The target is UPF0234 protein GAU_1171, a bacterial protein, shown here with the nanobody that serves as the starting binder.

Target sequence: MASTYSFDVTTECDLQEVDNAVNQAQKEVAQRFDFKGSEVLIDFKRAENVIKLEAEGEMRAEALLDVLRGKLLKRGVPVKNLDITELKPGGGEIMRRDIKLKMALDSDTAKKVSAAVKDAKLKKVTASIQGEQVRVSSPDKDALQDAIALLRKGEYGVELQFGNFR
Starting nanobody sequence: QVQLVESGGGLVQAGASLRLSCAASGSLSNIDIYYIGWYRQAPGKQRELVAAINSNIGRINYADSVKGRFTISRDRAKNMVYLQMNSLKPEDTAVYYCNFYFRYGDDTYRSWGQGTQVTVSS

Predicted complex (target, then binder):
Amino acid sequence: MASTYSFDVTTECDLQEVDNAVNQAQKEVAQRFDFKGSEVLIDFKRAENVIKLEAEGEMRAEALLDVLRGKLLKRGVPVKNLDITELKPGGGEIMRRDIKLKMALDSDTAKKVSAAVKDAKLKKVTASIQGEQVRVSSPDKDALQDAIALLRKGEYGVELQFGNFR
Amino acid sequence: QVQLVESGGGLVQAGASLRLSCAASGSLSNIDIYYIGWYRQAPGKQRELVAAINSNIGRINYADSVKGRFTISRDRAKNMVYLQMNSLKPEDTAVYYCNFYFRYGDDTYRSWGQGTQVTVSS
Repeated sequence: MASTYSFDVTTECDLQEVDNAVNQAQKEVAQRFDFKGSEVLIDFKRAENVIKLEAEGEMRAEALLDVLRGKLLKRGVPVKNLDITELKPGGGEIMRRDIKLKMALDSDTAKKVSAAVKDAKLKKVTASIQGEQVRVSSPDKDALQDAIALLRKGEYGVELQFGNFR
Repeated sequence: QVQLVESGGGLVQAGASLRLSCAASGSLSNIDIYYIGWYRQAPGKQRELVAAINSNIGRINYADSVKGRFTISRDRAKNMVYLQMNSLKPEDTAVYYCNFYFRYGDDTYRSWGQGTQVTVSS
């Protein structure tokens, strides 16, 4: 039997770092002049992988997003994994917006990853979609390294993470 | 829903103190009250913020005109909010309203009290 090497392609956000970024954003907003005298909310629904944002008026709602996005970036949360919804009215002067965290490869993204590997025509490399991840296998270890390099250069709408090397 | 009733207003002389109270009642289970504010409206003027607590971001705000004289506080166990008003001035004369923002499920709601009159004579 020939040896077979493999790795898994996944994506996720570190929810502890998201929580840390939210706390930092809350502290900054609490002391900023442009939010003084206005209602504001940053609510991390950790079990639902969503951050809910509210502010009075569109200008403050955009500033709130900018503060939070900056803290998330500094904490190493991938910007590509942030699904930011359109502003919606929330009654009175309140504007609402969600940041949805992409915590897994969706079906379309998994297919795109699998197709990119298959189209590269690498020596005996196979890609298998396994739920929320893609497993890449080959008896040729150098071909697997080439697959990783290929995937790092591609654009998939999330930050790809490579692990479970065998 | 949440109902708010203010009390503690009255007629006082300049320099006096008053303590306003705001009682919350109604269906308080499964709601998250994260914002509590006192507003005031003088005749012919727009309603203005006096003091607020935002527990979500950890902020207590006061209008510049009342800093050092007024103190907002909350008793979570009694569902009460207070505004301690010291060194009252004639320009503090207004109807004072309390206001809550609260979350129920995914939605944010706002509730206002009916108001209590504060009149400060010189």

All structures here are computed, and the effect of each sequence change is inferred from how a structure prediction model rates the interface; nothing has been measured.

## Tyr34Phe + Arg103Leu

In the Tyr34Phe + Arg103Leu mutant, recognition of the target is predicted to be far poorer than in the parent sequence, the best design so far, which therefore stays unchanged. In the parent, Tyr34 in CDR1 hydrogen-bonds to target Glu39 and packs against Glu39 and Leu41. Arg103 in CDR3 lies on Leu41 and forms salt bridges with target Asp43 and Glu54, though target Lys45 is also close. The mutant yields no reliable placement of either new side chain. Leucine has no charge to offer the two acids, a likely handicap, but the swaps are not separated here.

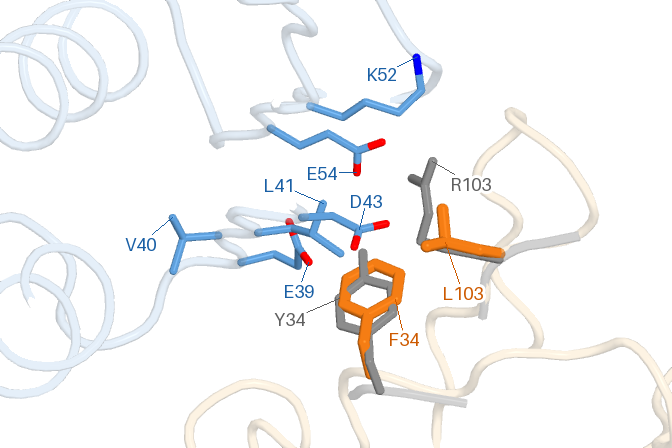
Tyr34Phe and Arg103Leu laid onto the parent pose, old side chains gray and new ones orange, with target residues Glu39, Leu41, Asp43 and Glu54 among those in blue. These views use one predicted model apiece and draw its polar contacts as dashes; only those that persist from model to model count as bonds in the text.

## Asn54Tyr + Thr108His

For Asn54Tyr + Thr108His, the computed binding call is strongly weakened relative to the parent sequence, and neither swap is kept. The side chain of Asn54, in CDR2, hydrogen-bonds to the backbone of target Val40. Thr108, in CDR3, hydrogen-bonds to target Glu54, while its own backbone bonds to Arg96. The model cannot settle the mutant's interface. Both replacements are larger than the originals and may crowd these sites, but the pair does not show which one matters more.

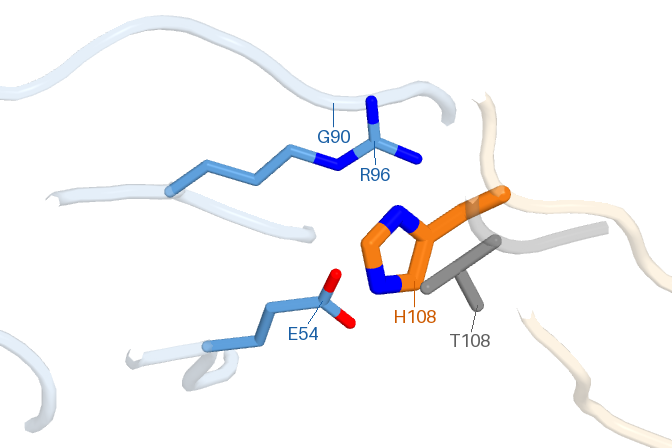
Thr108His laid onto the parent pose, near target residues Glu54, Gly90 and Arg96.

## Arg103Leu

The Arg103Leu mutant is a drop: it is predicted to bind the target far worse, and the parent sequence stands. This is one of the two swaps from the first mutant, now alone, so in this parent it is damaging by itself. Arg103 bridges target Asp43 and Glu54; leucine could still cover Leu41 but cannot pair with either acid. That lost charge pairing is the probable cause, although the mutant's own contacts are too uncertain to confirm it.

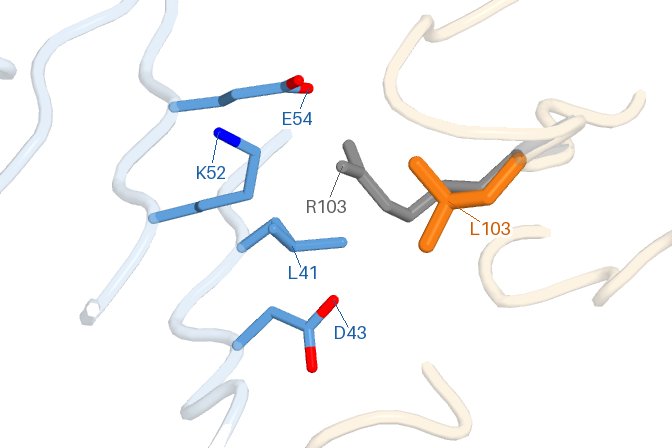
Arg103Leu laid onto the parent pose, with target residues Leu41, Asp43, Lys52 and Glu54.

## Asn56Leu + Tyr101His

As for Asn56Leu + Tyr101His, the binder ends up binding far worse, by prediction, and the parent sequence is retained. Asn56, in CDR2, uses its backbone to hydrogen-bond to target Gln26 and its side chain to reach the backbone of Ile42, while also packing on Leu41 and Ile42. Tyr101, in CDR3, packs on Glu39 and Ile94. No trustworthy contacts emerge for the mutant. Leucine cannot make the side-chain hydrogen bond to Ile42, which may contribute, but the share of each swap is unknown.

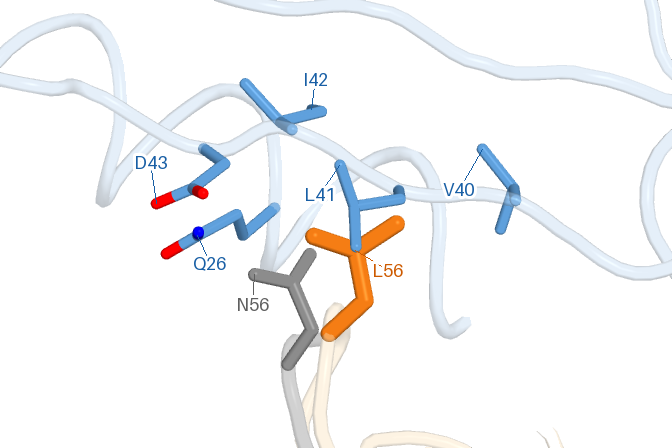
Asn56Leu laid onto the parent pose, with target residues Gln26, Val40, Leu41, Ile42 and Asp43.

## Thr108Gln

In the Thr108Gln mutant, recognition of the target is predicted to be poorer than in the parent sequence, plainly but less drastically than in the mutants above. The swap is dropped. Thr108 joins target Glu54 through its side chain and Arg96 through its backbone. Glutamine is also polar, so polarity alone does not seem to be enough; its greater length may suit this spot poorly. The predicted pose is too unsure to say which bonds survive.

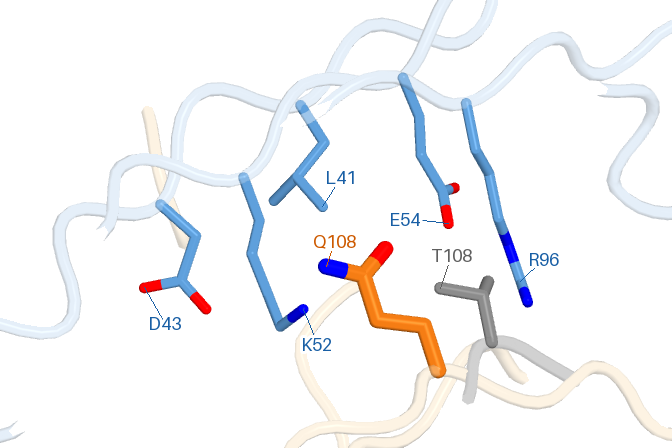
Thr108Gln, with target residues Leu41, Asp43, Lys52, Glu54 and Arg96.

## Arg59Thr + Arg103Gln

For Arg59Thr + Arg103Gln, the computed binding call is strongly weakened relative to the parent sequence, which remains in place. Arg59, in CDR2, packs on target Ala30 and hydrogen-bonds to the backbone of Phe35 and Ser38. Arg103 holds its salt bridges to Asp43 and Glu54. Neither replacement is placed with confidence. Glutamine, like leucine, lacks the charge for those salt bridges, a plausible part of the loss; the effect of Arg59Thr cannot be isolated.

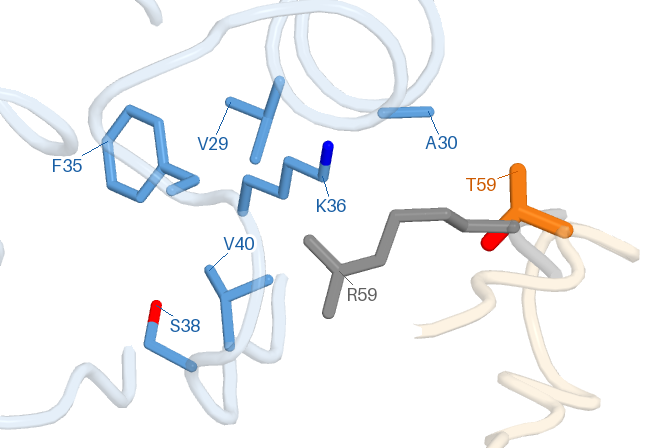
Arg59Thr laid onto the parent pose, with target residues Val29, Ala30, Phe35, Lys36, Ser38 and Val40.

## Ile57His

The Ile57His mutant is a drop: it is predicted to bind the target far worse, so isoleucine stays in the parent sequence. Ile57, in CDR2, packs on target Gln26, Ala30 and Val40, a largely greasy surface. Histidine is more polar and probably a poorer match for Ala30 and Val40. The model offers no dependable view of its new surroundings.

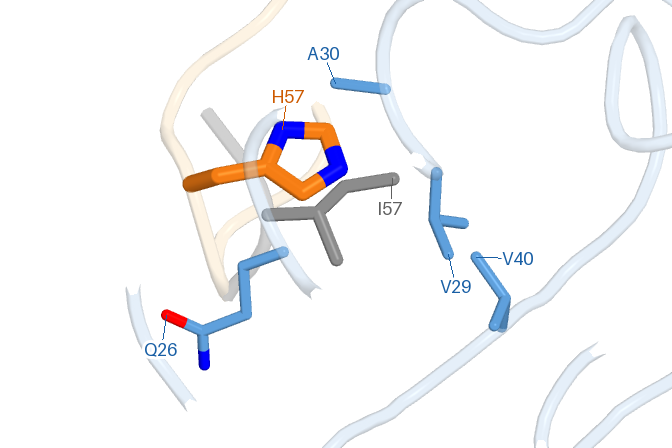
Ile57His laid onto the parent pose, with target residues Gln26, Val29, Ala30 and Val40.

## Tyr35Phe + Arg59Ser

As for Tyr35Phe + Arg59Ser, the binder ends up binding far better, by prediction, and both swaps enter the parent sequence. Tyr35, in CDR1, has no steady contact with the target; Phe35 packs on Gly37, Ser38 and Glu39. Ser59 keeps the packing on Ala30 but gives up arginine's hydrogen bonds to the backbone of Phe35 and Ser38. Nearby, the binder's Asn61 now packs on target Lys36 and Gly37. The new aromatic contact may outweigh the lost hydrogen bonds, but the two swaps share the credit.

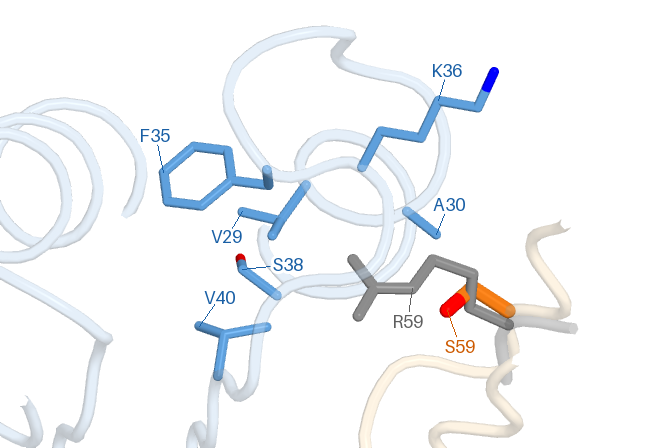
Arg59Ser, with target residues Val29, Ala30, Phe35, Lys36, Ser38 and Val40.

## Phe35Asn

In the Phe35Asn mutant, recognition of the target is predicted to be far poorer than in the parent sequence, which keeps its phenylalanine. Phe35 covers target Gly37, Ser38 and Glu39. Asparagine is smaller, polar and without a ring, so it probably cannot replace that packing. The model does not commit to a position for it.

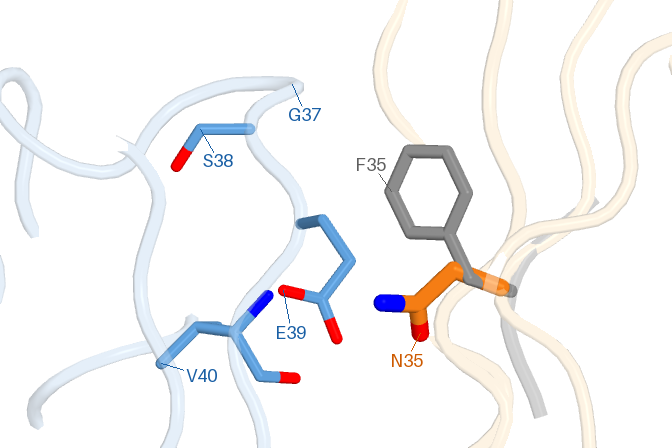
Phe35Asn laid onto the parent pose, with target residues Gly37, Ser38, Glu39 and Val40.

## Arg103Leu + Asp106Ser

For Arg103Leu + Asp106Ser, the computed binding call is improved relative to the parent sequence, and both swaps are carried forward. Leu103 keeps the packing on target Leu41 but loses the salt bridges to Asp43 and Glu54. Ser106, also in CDR3, packs on Lys52 and removes a negative charge that sat near target Glu48. Thr108 gains a side-chain hydrogen bond to Arg96, and Arg110 one to the backbone of Gly91; Ile57 loses Val40, and Asp107 its salt bridge to Arg96. Relief of repulsion at Glu48 may help. Arg103Leu failed alone in the original parent, but this background differs at positions 35 and 59 too, so Asp106Ser cannot be given sole credit.

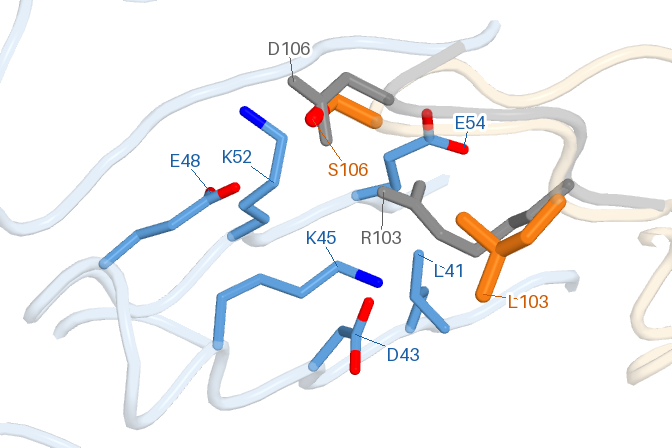
Arg103Leu and Asp106Ser, with target residues Leu41, Asp43, Lys45, Glu48, Lys52 and Glu54.

## Ser59Leu

The Ser59Leu mutant is a drop: it is predicted to bind the target far worse, and Ser59 stays in the parent sequence. Serine packs on target Ala30, whereas leucine makes only marginal contact with it. Ile57 regains Val40, but Asn61 loses Gly37 and Leu103 loses Leu41. Leucine's extra bulk seems to bring no useful contact here and may disturb its neighbors.

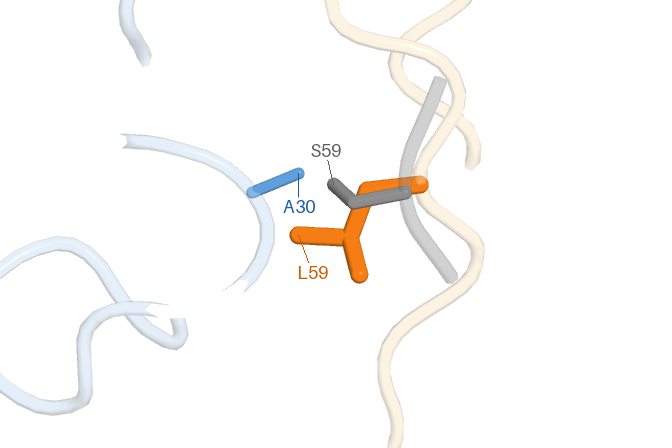
Ser59Leu, with target residue Ala30.

## Asn56Leu + Ser59Leu

As for Asn56Leu + Ser59Leu, the binder ends up binding far worse, by prediction, and neither swap is adopted. Asn56 still hydrogen-bonds to Gln26 through its backbone and to the Ile42 backbone through its side chain, and packs on Leu41. Leucine would lose that side-chain bond. Yet Ser59Leu is damaging by itself, so this mutant says little about Asn56Leu, and its pose is not clear enough to help.

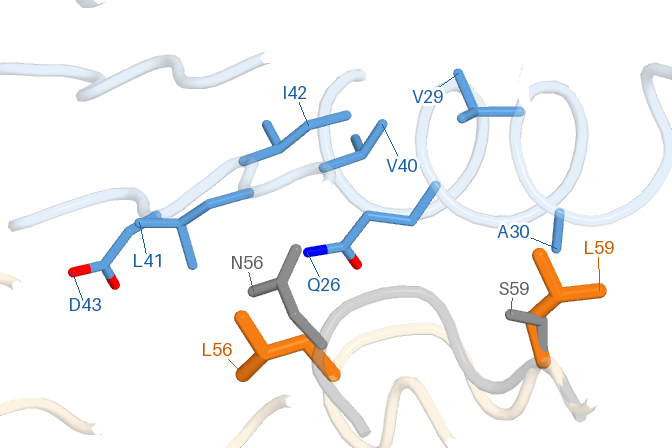
Asn56Leu and Ser59Leu laid onto the parent pose, with target residues Gln26, Ala30, Leu41 and Ile42 among those drawn.

## Thr108Asp

In the Thr108Asp mutant, recognition of the target is predicted to be far poorer than in the parent sequence, so threonine remains. Thr108 now hydrogen-bonds to both Glu54 and Arg96 and packs on Glu54. Aspartate puts a negative charge beside that glutamate, and repulsion probably contributes. Charge cannot be the whole story at this position, since uncharged glutamine also does worse than threonine.

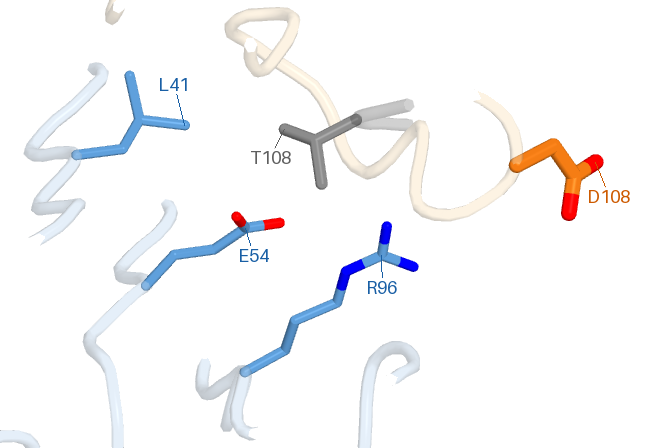
Thr108Asp laid onto the parent pose, with target residues Leu41, Glu54 and Arg96.

## Phe35Leu + Leu103Asn

For Phe35Leu + Leu103Asn, the computed binding call is strongly weakened relative to the parent sequence, which is left as it was. Phe35 packs on target Ser38 and Glu39, and Leu103 on Leu41. Leucine lacks the aromatic ring, and asparagine is a polar partner for a greasy residue; either could hurt. The swaps are not tested apart, and the model gives no firm contacts for them.

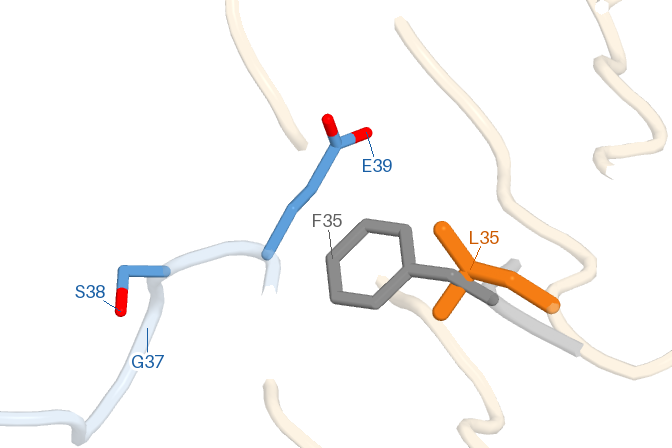
Phe35Leu, with target residues Gly37, Ser38 and Glu39.

## Tyr34Phe

The Tyr34Phe mutant is a keeper: it is predicted to bind the target better, and Phe34 joins the parent sequence. Tyr34 hydrogen-bonds to Glu39 and Glu54 and packs on Glu39 and Leu41; Phe34 retains only the Leu41 packing. Around it, Asn54 gains a hydrogen bond to the backbone of Ser38, Ile57 regains Val40, and Tyr101 hydrogen-bonds to Glu54, while Arg110 loses the Gly91 backbone. Losing the hydroxyl may let the neighbors settle better. The swap's earlier appearance came with Arg103Leu, which was harmful alone in that parent.

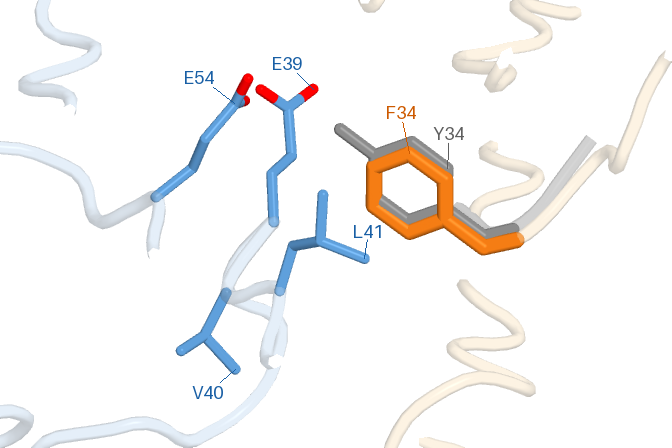
Tyr34Phe, with target residues Glu39, Val40, Leu41 and Glu54.

## Tyr101Asp

As for Tyr101Asp, the binder ends up binding far worse, by prediction, and Tyr101 is kept in the parent sequence. The tyrosine packs on target Glu39 and Ile94 and hydrogen-bonds to Glu54. Aspartate loses the ring and sets a negative charge near two glutamates, a likely source of repulsion. Its actual contacts remain unresolved.

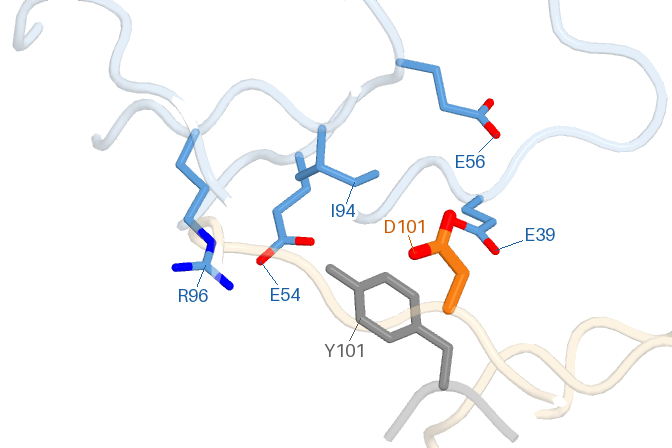
Tyr101Asp laid onto the parent pose, with target residues Glu39, Glu54, Glu56, Ile94 and Arg96.

## Asn54Thr

In the Asn54Thr mutant, recognition of the target is predicted to be far poorer than in the parent sequence, and asparagine stays. The Asn54 side chain hydrogen-bonds to the backbone of both Ser38 and Val40. Threonine is polar but shorter and has no amide, so it probably cannot hold both bonds. The model gives no confident arrangement to check this against.

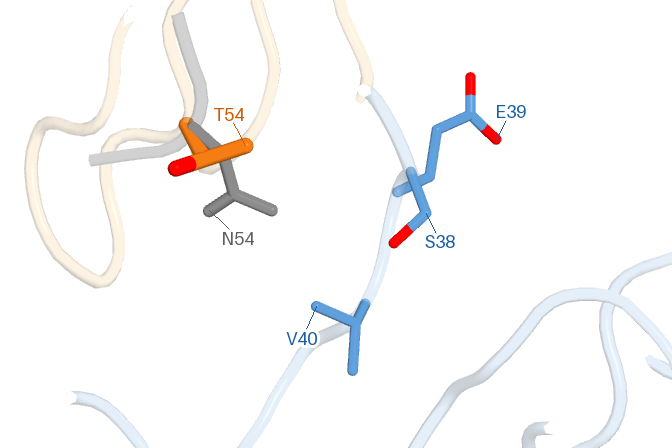
Asn54Thr laid onto the parent pose, with target residues Ser38, Glu39 and Val40.

## The overall best design

The best design carries Tyr34Phe, Tyr35Phe, Arg59Ser, Arg103Leu and Asp106Ser, and is predicted to bind far better than the starting nanobody.

Final nanobody sequence: QVQLVESGGGLVQAGASLRLSCAASGSLSNIDIFFIGWYRQAPGKQRELVAAINSNIGSINYADSVKGRFTISRDRAKNMVYLQMNSLKPEDTAVYYCNFYFLYGSDTYRSWGQGTQVTVSS

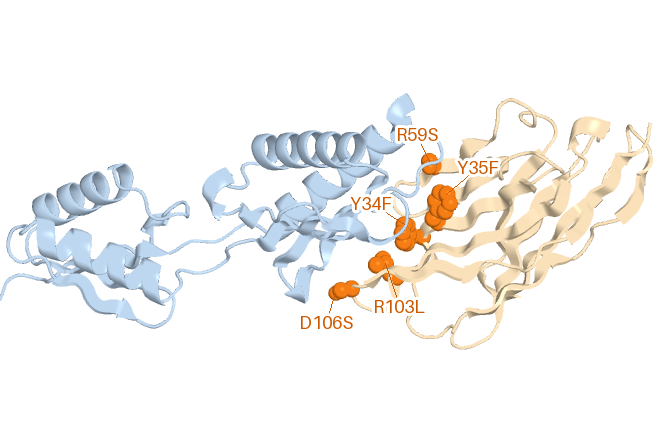
The whole final complex, target pale blue and binder pale orange, with the side chains that differ from the start as orange spheres.

## What this target wants from a binder

The predictions favor a binder that lines the target's 36–42 stretch with aromatic and greasy side chains, backed by a few exact hydrogen bonds. At position 35, phenylalanine is favored over asparagine; leucine fared badly only in company. At 34, phenylalanine on Leu41 suits the later background. Position 57 favors isoleucine over histidine, and 101 favors tyrosine over aspartate.

Asn54 appears hard to replace, given its bonds to the backbone of Ser38 and Val40. Asn56 is probably worth keeping, though it was only ever changed alongside other residues. Thr108, between Glu54 and Arg96, is favored over glutamine and aspartate, and histidine failed only in a pair. Position 59 favors small serine over leucine.

Position 103 depends on context: arginine's salt bridges matter in the starting design, yet leucine is accepted once positions 35, 59 and 106 have also changed. The predictions advise against adding negative charge near Glu39 and Glu54, and hint at the same near Glu48. They also caution against judging a swap by one background alone.